The surface this binder covers is made mostly of loops, with exposed aromatic, aliphatic and proline side chains lying among backbone groups available for hydrogen bonding. It belongs to a DUF192 domain-containing protein from Rhodospirillales.

Target sequence: MALTLCPQEARAGESPRASDDAPLSGRANEIRFERSELTIATARGAHRFRVELALRPEQQRQGLQHRPFLAEDAGMLFVYDQPGPISMWMLNTLIPLDMIFIGANGRIVNIAERTRPKSLVTIPSAGPALAVLEVLGGTSARLGIRPGERVIHPLLVER

Starting binder, 65 residues: MVKGNINEEDHIEMLKIKYKFIIKLYKNGKKSEKDIEELKELIKDFIKSLKFFIYWLEWKKKQKQ

A model of the two together, with the target as the first chain:
Amino acid sequence: MALTLCPQEARAGESPRASDDAPLSGRANEIRFERSELTIATARGAHRFRVELALRPEQQRQGLQHRPFLAEDAGMLFVYDQPGPISMWMLNTLIPLDMIFIGANGRIVNIAERTRPKSLVTIPSAGPALAVLEVLGGTSARLGIRPGERVIHPLLVER
Amino acid sequence: MVKGNINEEDHIEMLKIKYKFIIKLYKNGKKSEKDIEELKELIKDFIKSLKFFIYWLEWKKKQKQ
Repeated sequence: MALTLCPQEARAGESPRASDDAPLSGRANEIRFERSELTIATARGAHRFRVELALRPEQQRQGLQHRPFLAEDAGMLFVYDQPGPISMWMLNTLIPLDMIFIGANGRIVNIAERTRPKSLVTIPSAGPALAVLEVLGGTSARLGIRPGERVIHPLLVER
Repeated sequence: MVKGNINEEDHIEMLKIKYKFIIKLYKNGKKSEKDIEELKELIKDFIKSLKFFIYWLEWKKKQKQ
């Protein structure tokens, strides 16, 4: 039984179940991600995103792999335990992404735009980062999101 | 797939995957000029990944001091 994946939406890969309390009922190994909201404050205004959170190592290893689609206001926020150098790649990733590297101060360090699907090439942060926001490729250019701008999320709070 | 601050084993696994792909491309390639250029770019990226891993290890060491 391919539940979420799911007869009608098997191709889209996100159909919600009647209950999220039984996500792995005998099928296997589908990694679940909590959902949240994130805002990027820019000179053009505030831009809101619906994000999945990649907090545990297994979630971070999977990321957006095998996803055939990502809505324009959707994304994945990777949050690590400590700030430091981050490298990403596009292994098993089917759609182009913008990778927005976020420092411990909640501000964007650098952006890798329109990363190439399936590429093994290393994509490093330009400096220490605490988090990465992955969104659909081209989003940063479309919305005017630039390095130095503030990303607002409860997990990115400076005291 | 994300590598970076996760741990040393994830960095090593990434390097293994890149190495295996480079070897596969070499063994299965037609040795055309285009194939050789692709191989060169992948090897350059592998070297970049090794340098990044060294940098990451040094960063981790300094953070524990």

The binder's N-terminal loop lay against target Phe78, Tyr80, Met88 and Trp89. Its first helix crossed target Trp89 and Leu120, and its second ran from target Thr122 to the loop around Pro85. All structures were computed rather than measured, as was each mutation's effect on binding. Every candidate was made from the best design so far, and its mutations were kept only if it ranked higher.

The first candidate carried M1F. Binder Met1 rested on target Trp89 and hydrogen-bonded to it through the backbone. Predicted binding was essentially unchanged. Phenylalanine kept both contacts and also reached target Gln65, an addition that apparently counted for little.

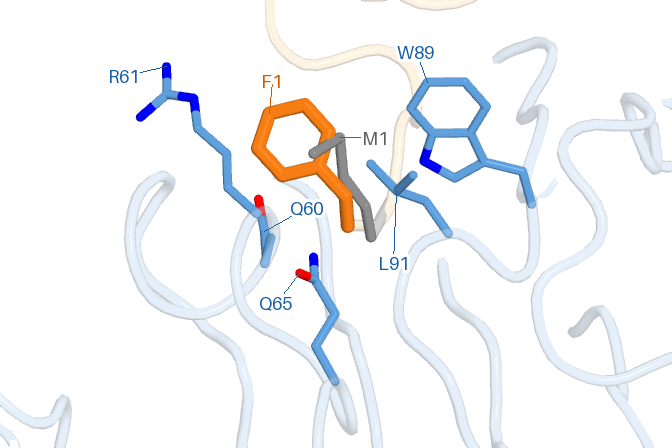
M1F, with the old side chain gray, the new one orange, and target residues including Gln65 and Trp89 blue. The close-ups each come from a single predicted structure, whose polar contacts are dashed; a bond that most other predictions lack is treated as absent in the text.

V2F/I17E altered binder Val2, which lay against target Phe78 and Met88, and binder Ile17, which touched target Trp89. The modelled interaction got weaker. Phe2 contacted target Arg61 and Trp89 instead, Glu17 stayed on Trp89, and binder Lys3 gained contacts with target Phe78 and Glu134. A carboxylate may suit the indole poorly, but neither mutation was tested alone.

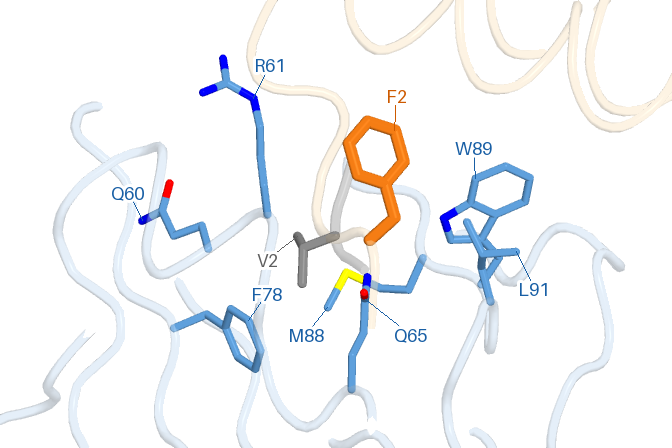
V2F near target Arg61, Phe78, Met88 and Trp89.

Next came N5Q, at a binder loop residue that only grazed target Tyr80, Pro85 and Ile86. The candidate ranked about the same. The longer amide settled against Ile86, and binder Lys3 met target Arg61, with no evident benefit.

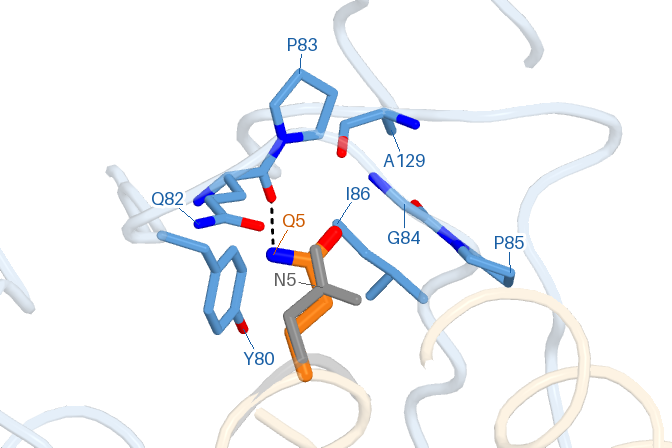
N5Q beside target Tyr80, Pro85 and Ile86.

V2I added one carbon to the binder valine that touched target Phe78 and Met88. The modelled interaction held steady, although isoleucine made no consistent contact with the target. The valine's original packing was therefore probably dispensable.

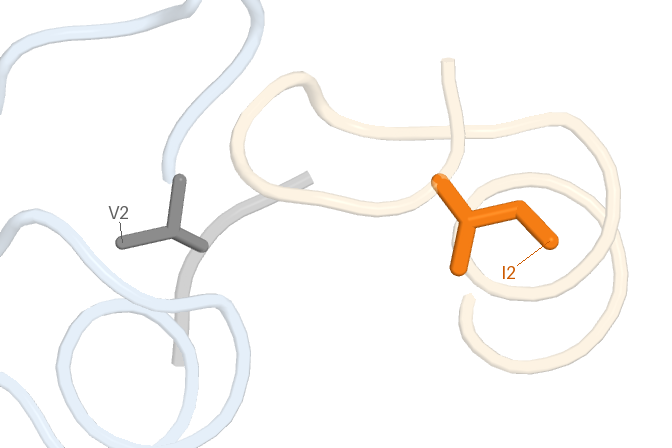
V2I, with the old binder superimposed on the new pose and no target residue close enough to draw.

K18L changed the first helix, where binder Lys18 lay on target Trp89 and hydrogen-bonded to Thr122 and the Leu120 backbone. This mutation was predicted to weaken binding greatly. Leucine touched Trp89 and Leu120 but could form neither bond. Binder Asp45 and Trp59 also lost their bonds to the backbones of target Thr122 and Pro83, respectively, while binder Trp56 gained contact with target Pro85. The lysine's amino group seemed to support a wider polar network.

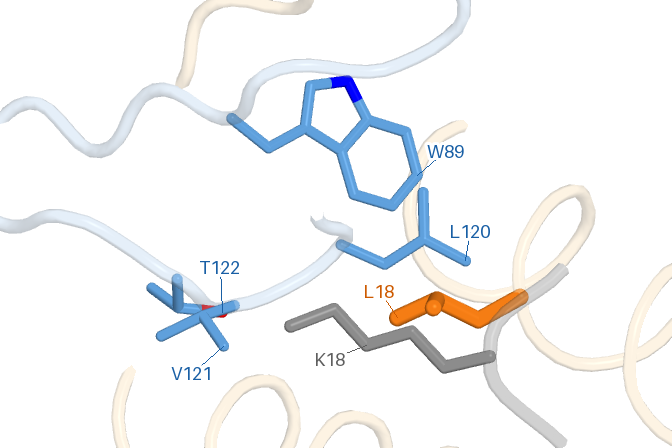
K18L among target Trp89, Leu120, Val121 and Thr122.

In N5R/D10E, the lightly engaged binder Asn5 changed together with Asp10, which packed against target Arg61 and formed a salt bridge with it. The pair ranked far lower. Arg5 reached target Pro57, and Glu10 kept the salt bridge without the packing. These modest shifts do not explain so large a loss.

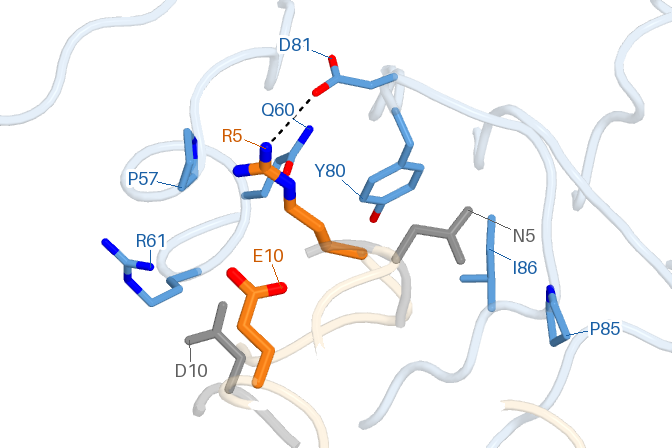
N5R/D10E with target Pro57, Arg61, Tyr80 and Ile86.

K18N put a short amide in place of the binder lysine linking target Trp89, Leu120 and Thr122. The modelled interaction became much weaker. Asparagine merely brushed Leu120, and binder Asp45 again lost its bond to the Thr122 backbone, though binder Phe52 now touched that threonine. Polarity without the lysine's reach or charge was apparently insufficient.

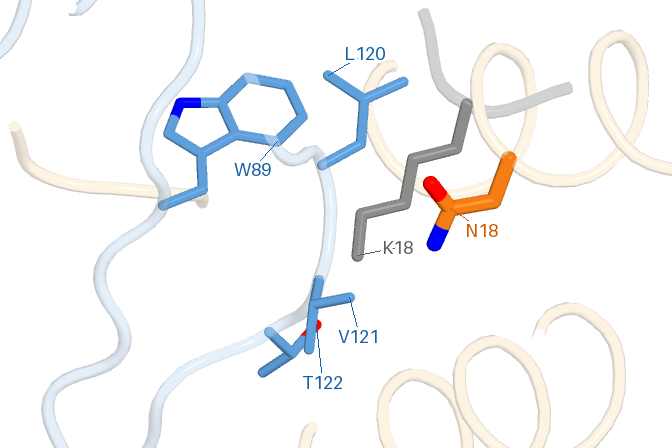
K18N with target Trp89, Leu120 and Thr122.

Binder Ile6, which rested against target Pro57 and Tyr80, was the site of I6T. The ranking hardly moved. The smaller, more polar threonine retained only a glancing contact with Tyr80, suggesting that this hydrophobic packing contributed little.

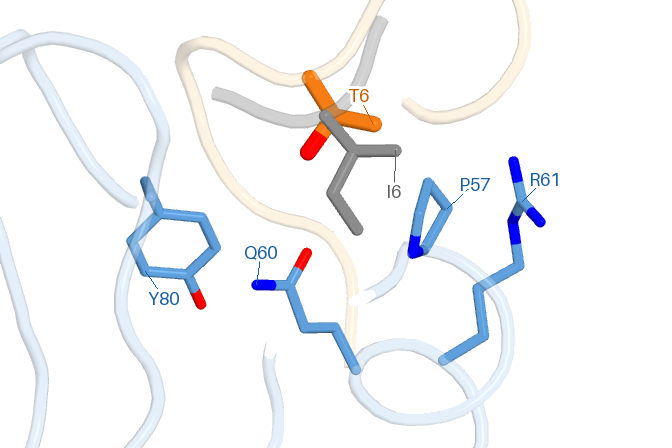
I6T near target Pro57 and Tyr80.

K18M exchanged binder Lys18, with its Trp89 contact and its bonds to target Leu120 and Thr122, for a similarly flexible but uncharged residue. The candidate ranked lower. Methionine packed only against Leu120, and the bonds from binder Asp45 and Trp59 to the target backbone disappeared. Together with leucine and asparagine, this suggested that the position needed both length and a hydrogen-bond donor at the tip.

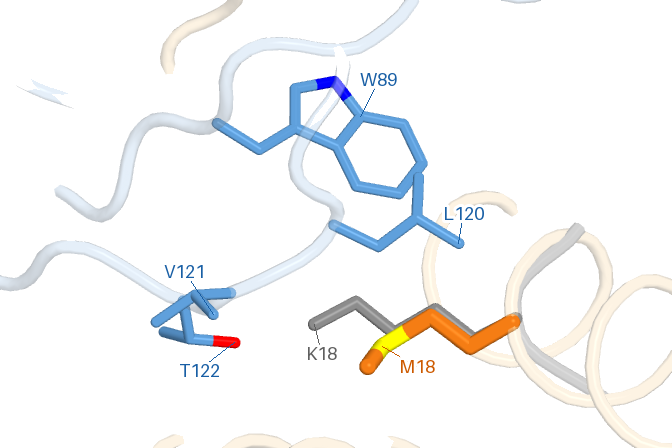
K18M beside target Trp89, Leu120 and Thr122.

K18W/S49L replaced two binder residues that each hydrogen-bonded to target Thr122. Predicted binding weakened sharply, and the binder could not be placed reliably enough to assign contacts. Crowding a polar site with bulky hydrophobic groups is a plausible cause, although each mutation's share is unknown.

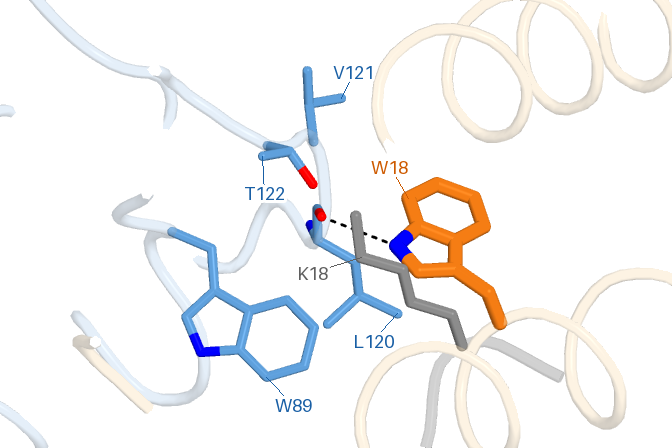
K18W with target Trp89, Leu120, Val121 and Thr122.

K48F lay in the second helix, where binder Lys48 touched target Pro124 and hydrogen-bonded to the Thr122 backbone. The modelled interaction got stronger, and this became the best design so far. Phenylalanine gave up the bond but packed against both residues, while binder Trp56 gained contact with target Pro85. Aromatic rings sit well on proline, which probably outweighed the lost bond.

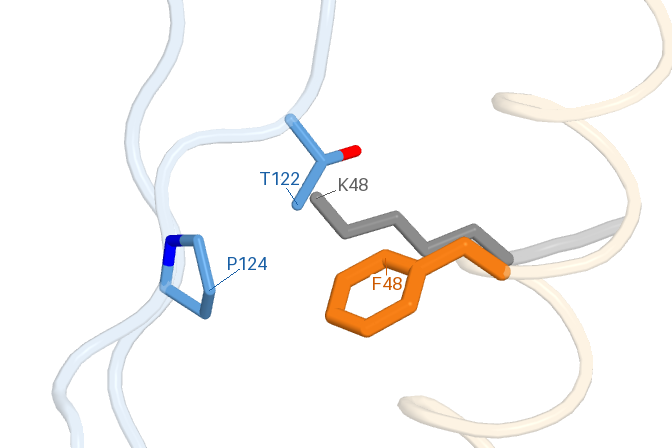
K48F with target Thr122 and Pro124.

With K48F in place, K3H changed a binder lysine that only skimmed target Gln60, Arg61, Tyr80, Met88 and Trp89. No clear change in binding was predicted. Histidine rested on Trp89, but binder Trp56 left target Pro85, so gain and loss may have cancelled.

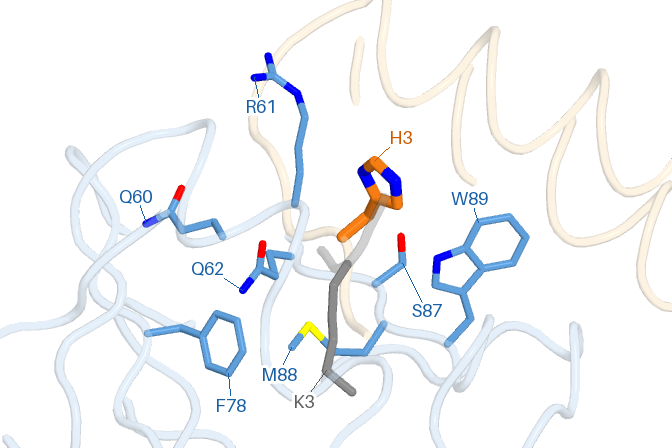
K3H near target Arg61, Met88 and Trp89.

N5A trimmed binder Asn5, by then in faint contact with target Ser87. The candidate ranked higher, and N5A was carried forward with K48F. Ala5 formed a backbone-to-backbone hydrogen bond with Ser87, binder Lys3 paired likewise with target Trp89, and the backbone of binder Met1 bonded to target Gln65. Binder Asp10 lost its salt bridge to target Arg61. The small side chain probably let the loop lie closer to the target, something glutamine had not offered.

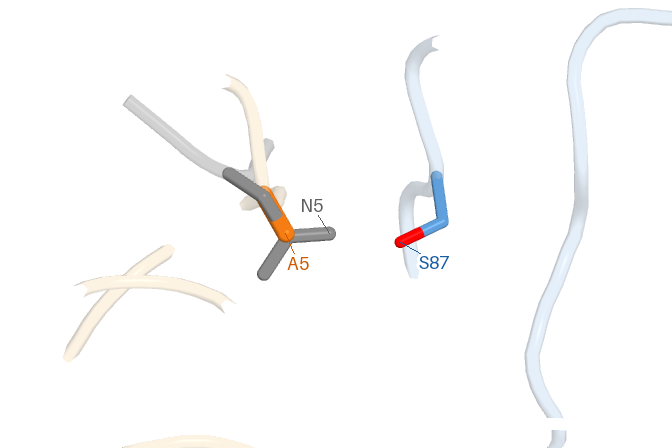
N5A beside target Ser87.

K3H was then tried in this new setting, where binder Lys3 touched target Phe78, bonded to the Trp89 backbone and formed a salt bridge with Glu134. It ranked level with the best design so far. Histidine kept the Phe78 and Trp89 contacts, hydrogen-bonded to Glu134 and reached target Arg61, Gly63 and Met88. Losing the Glu134 salt bridge, and another between binder Glu13 and target Arg61, may have offset these additions.

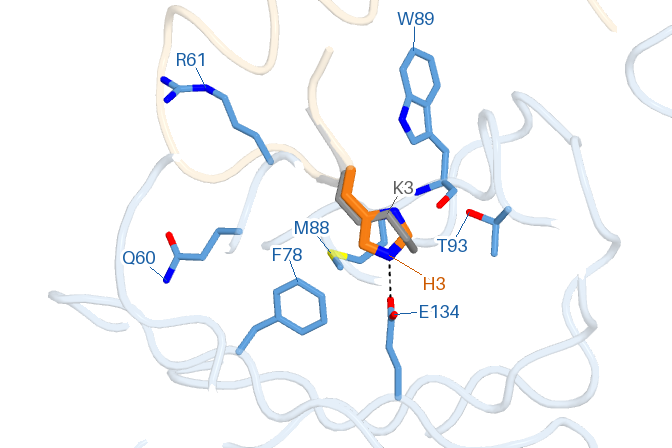
K3H among target Phe78, Met88, Trp89 and Glu134.

D45T/F52A changed binder Asp45, which touched target Val121 and bonded to Thr122, and binder Phe52, which covered target Pro85, Ile86, Ser87 and Pro124. The modelled interaction was about as strong as before. Thr45 bonded to the backbones of target Leu120 and Thr122, whereas Ala52 scarcely reached Ser87. New packing, including binder Ile17 on target Leu91 and binder Leu42 on target Leu120, may have compensated for the missing ring.

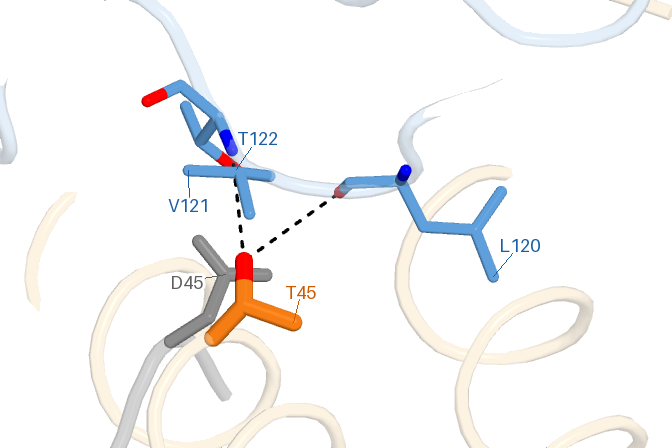
D45T with target Leu120, Val121 and Thr122.

V2P/K3R altered neighbouring binder residues whose backbones bonded to target Trp89. Val2 also touched target Arg61, and Lys3 engaged target Phe78 and Glu134. The pair was predicted to strengthen binding and was kept. Pro2 added packing on Trp89, while Arg3 traded Phe78 for target Gln65 and Met88, preserving the hydrogen bonds and salt bridge. Proline may have stiffened the loop and arginine broadened its contact, but their contributions could not be separated.

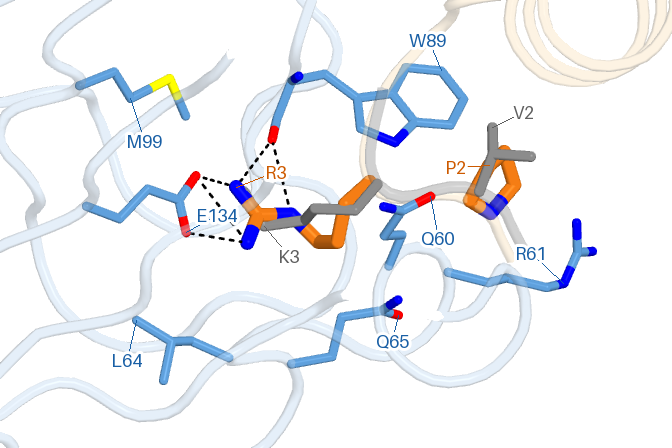
V2P/K3R with target Arg61, Gln65, Trp89 and Glu134.

The best design overall carried V2P/K3R/N5A/K48F. It ranked far higher than the start, and its interface was predicted with confidence.

Final sequence: MPRGAINEEDHIEMLKIKYKFIIKLYKNGKKSEKDIEELKELIKDFIFSLKFFIYWLEWKKKQKQ

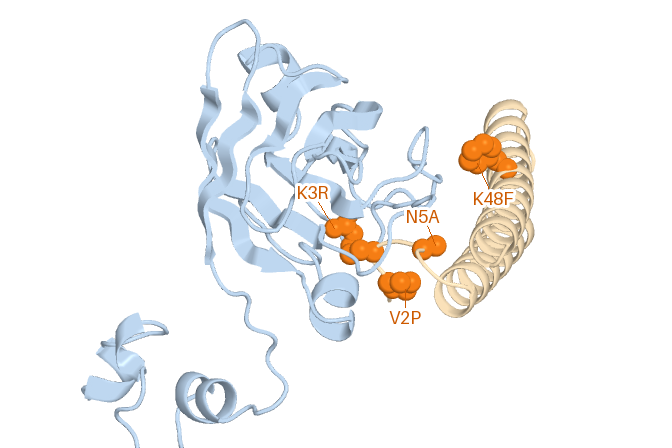
The final complex, with the target pale blue, the binder pale orange and the side chains changed by V2P/K3R/N5A/K48F as orange spheres.

Against this target, the predictions favor lysine at binder position 18, long enough to lie on target Trp89 while donating hydrogen bonds to Leu120 and Thr122, with polar residues at binder positions 45 and 49 also meeting Thr122. They favor an aromatic ring at binder position 48, over target Pro124. Binder Met14, Ile17 and Phe21 supplied hydrophobic contact with target Trp89 and Leu120, and binder aromatics at 52, 55, 56 and 59 covered the Pro85 loop, although none of these was varied alone and Phe52 was expendable alongside D45T.

In the binder's N-terminal loop, the predictions favor backbone pairing with target Ser87 and Trp89, a small residue at position 5, and Pro2 combined with an Arg3 that reaches target Glu134. They argue most clearly against hydrophobic or short replacements for binder Lys18, and also against the combinations V2F/I17E and N5R/D10E. Simply adding side-chain contacts along that loop was not enough to strengthen predicted binding.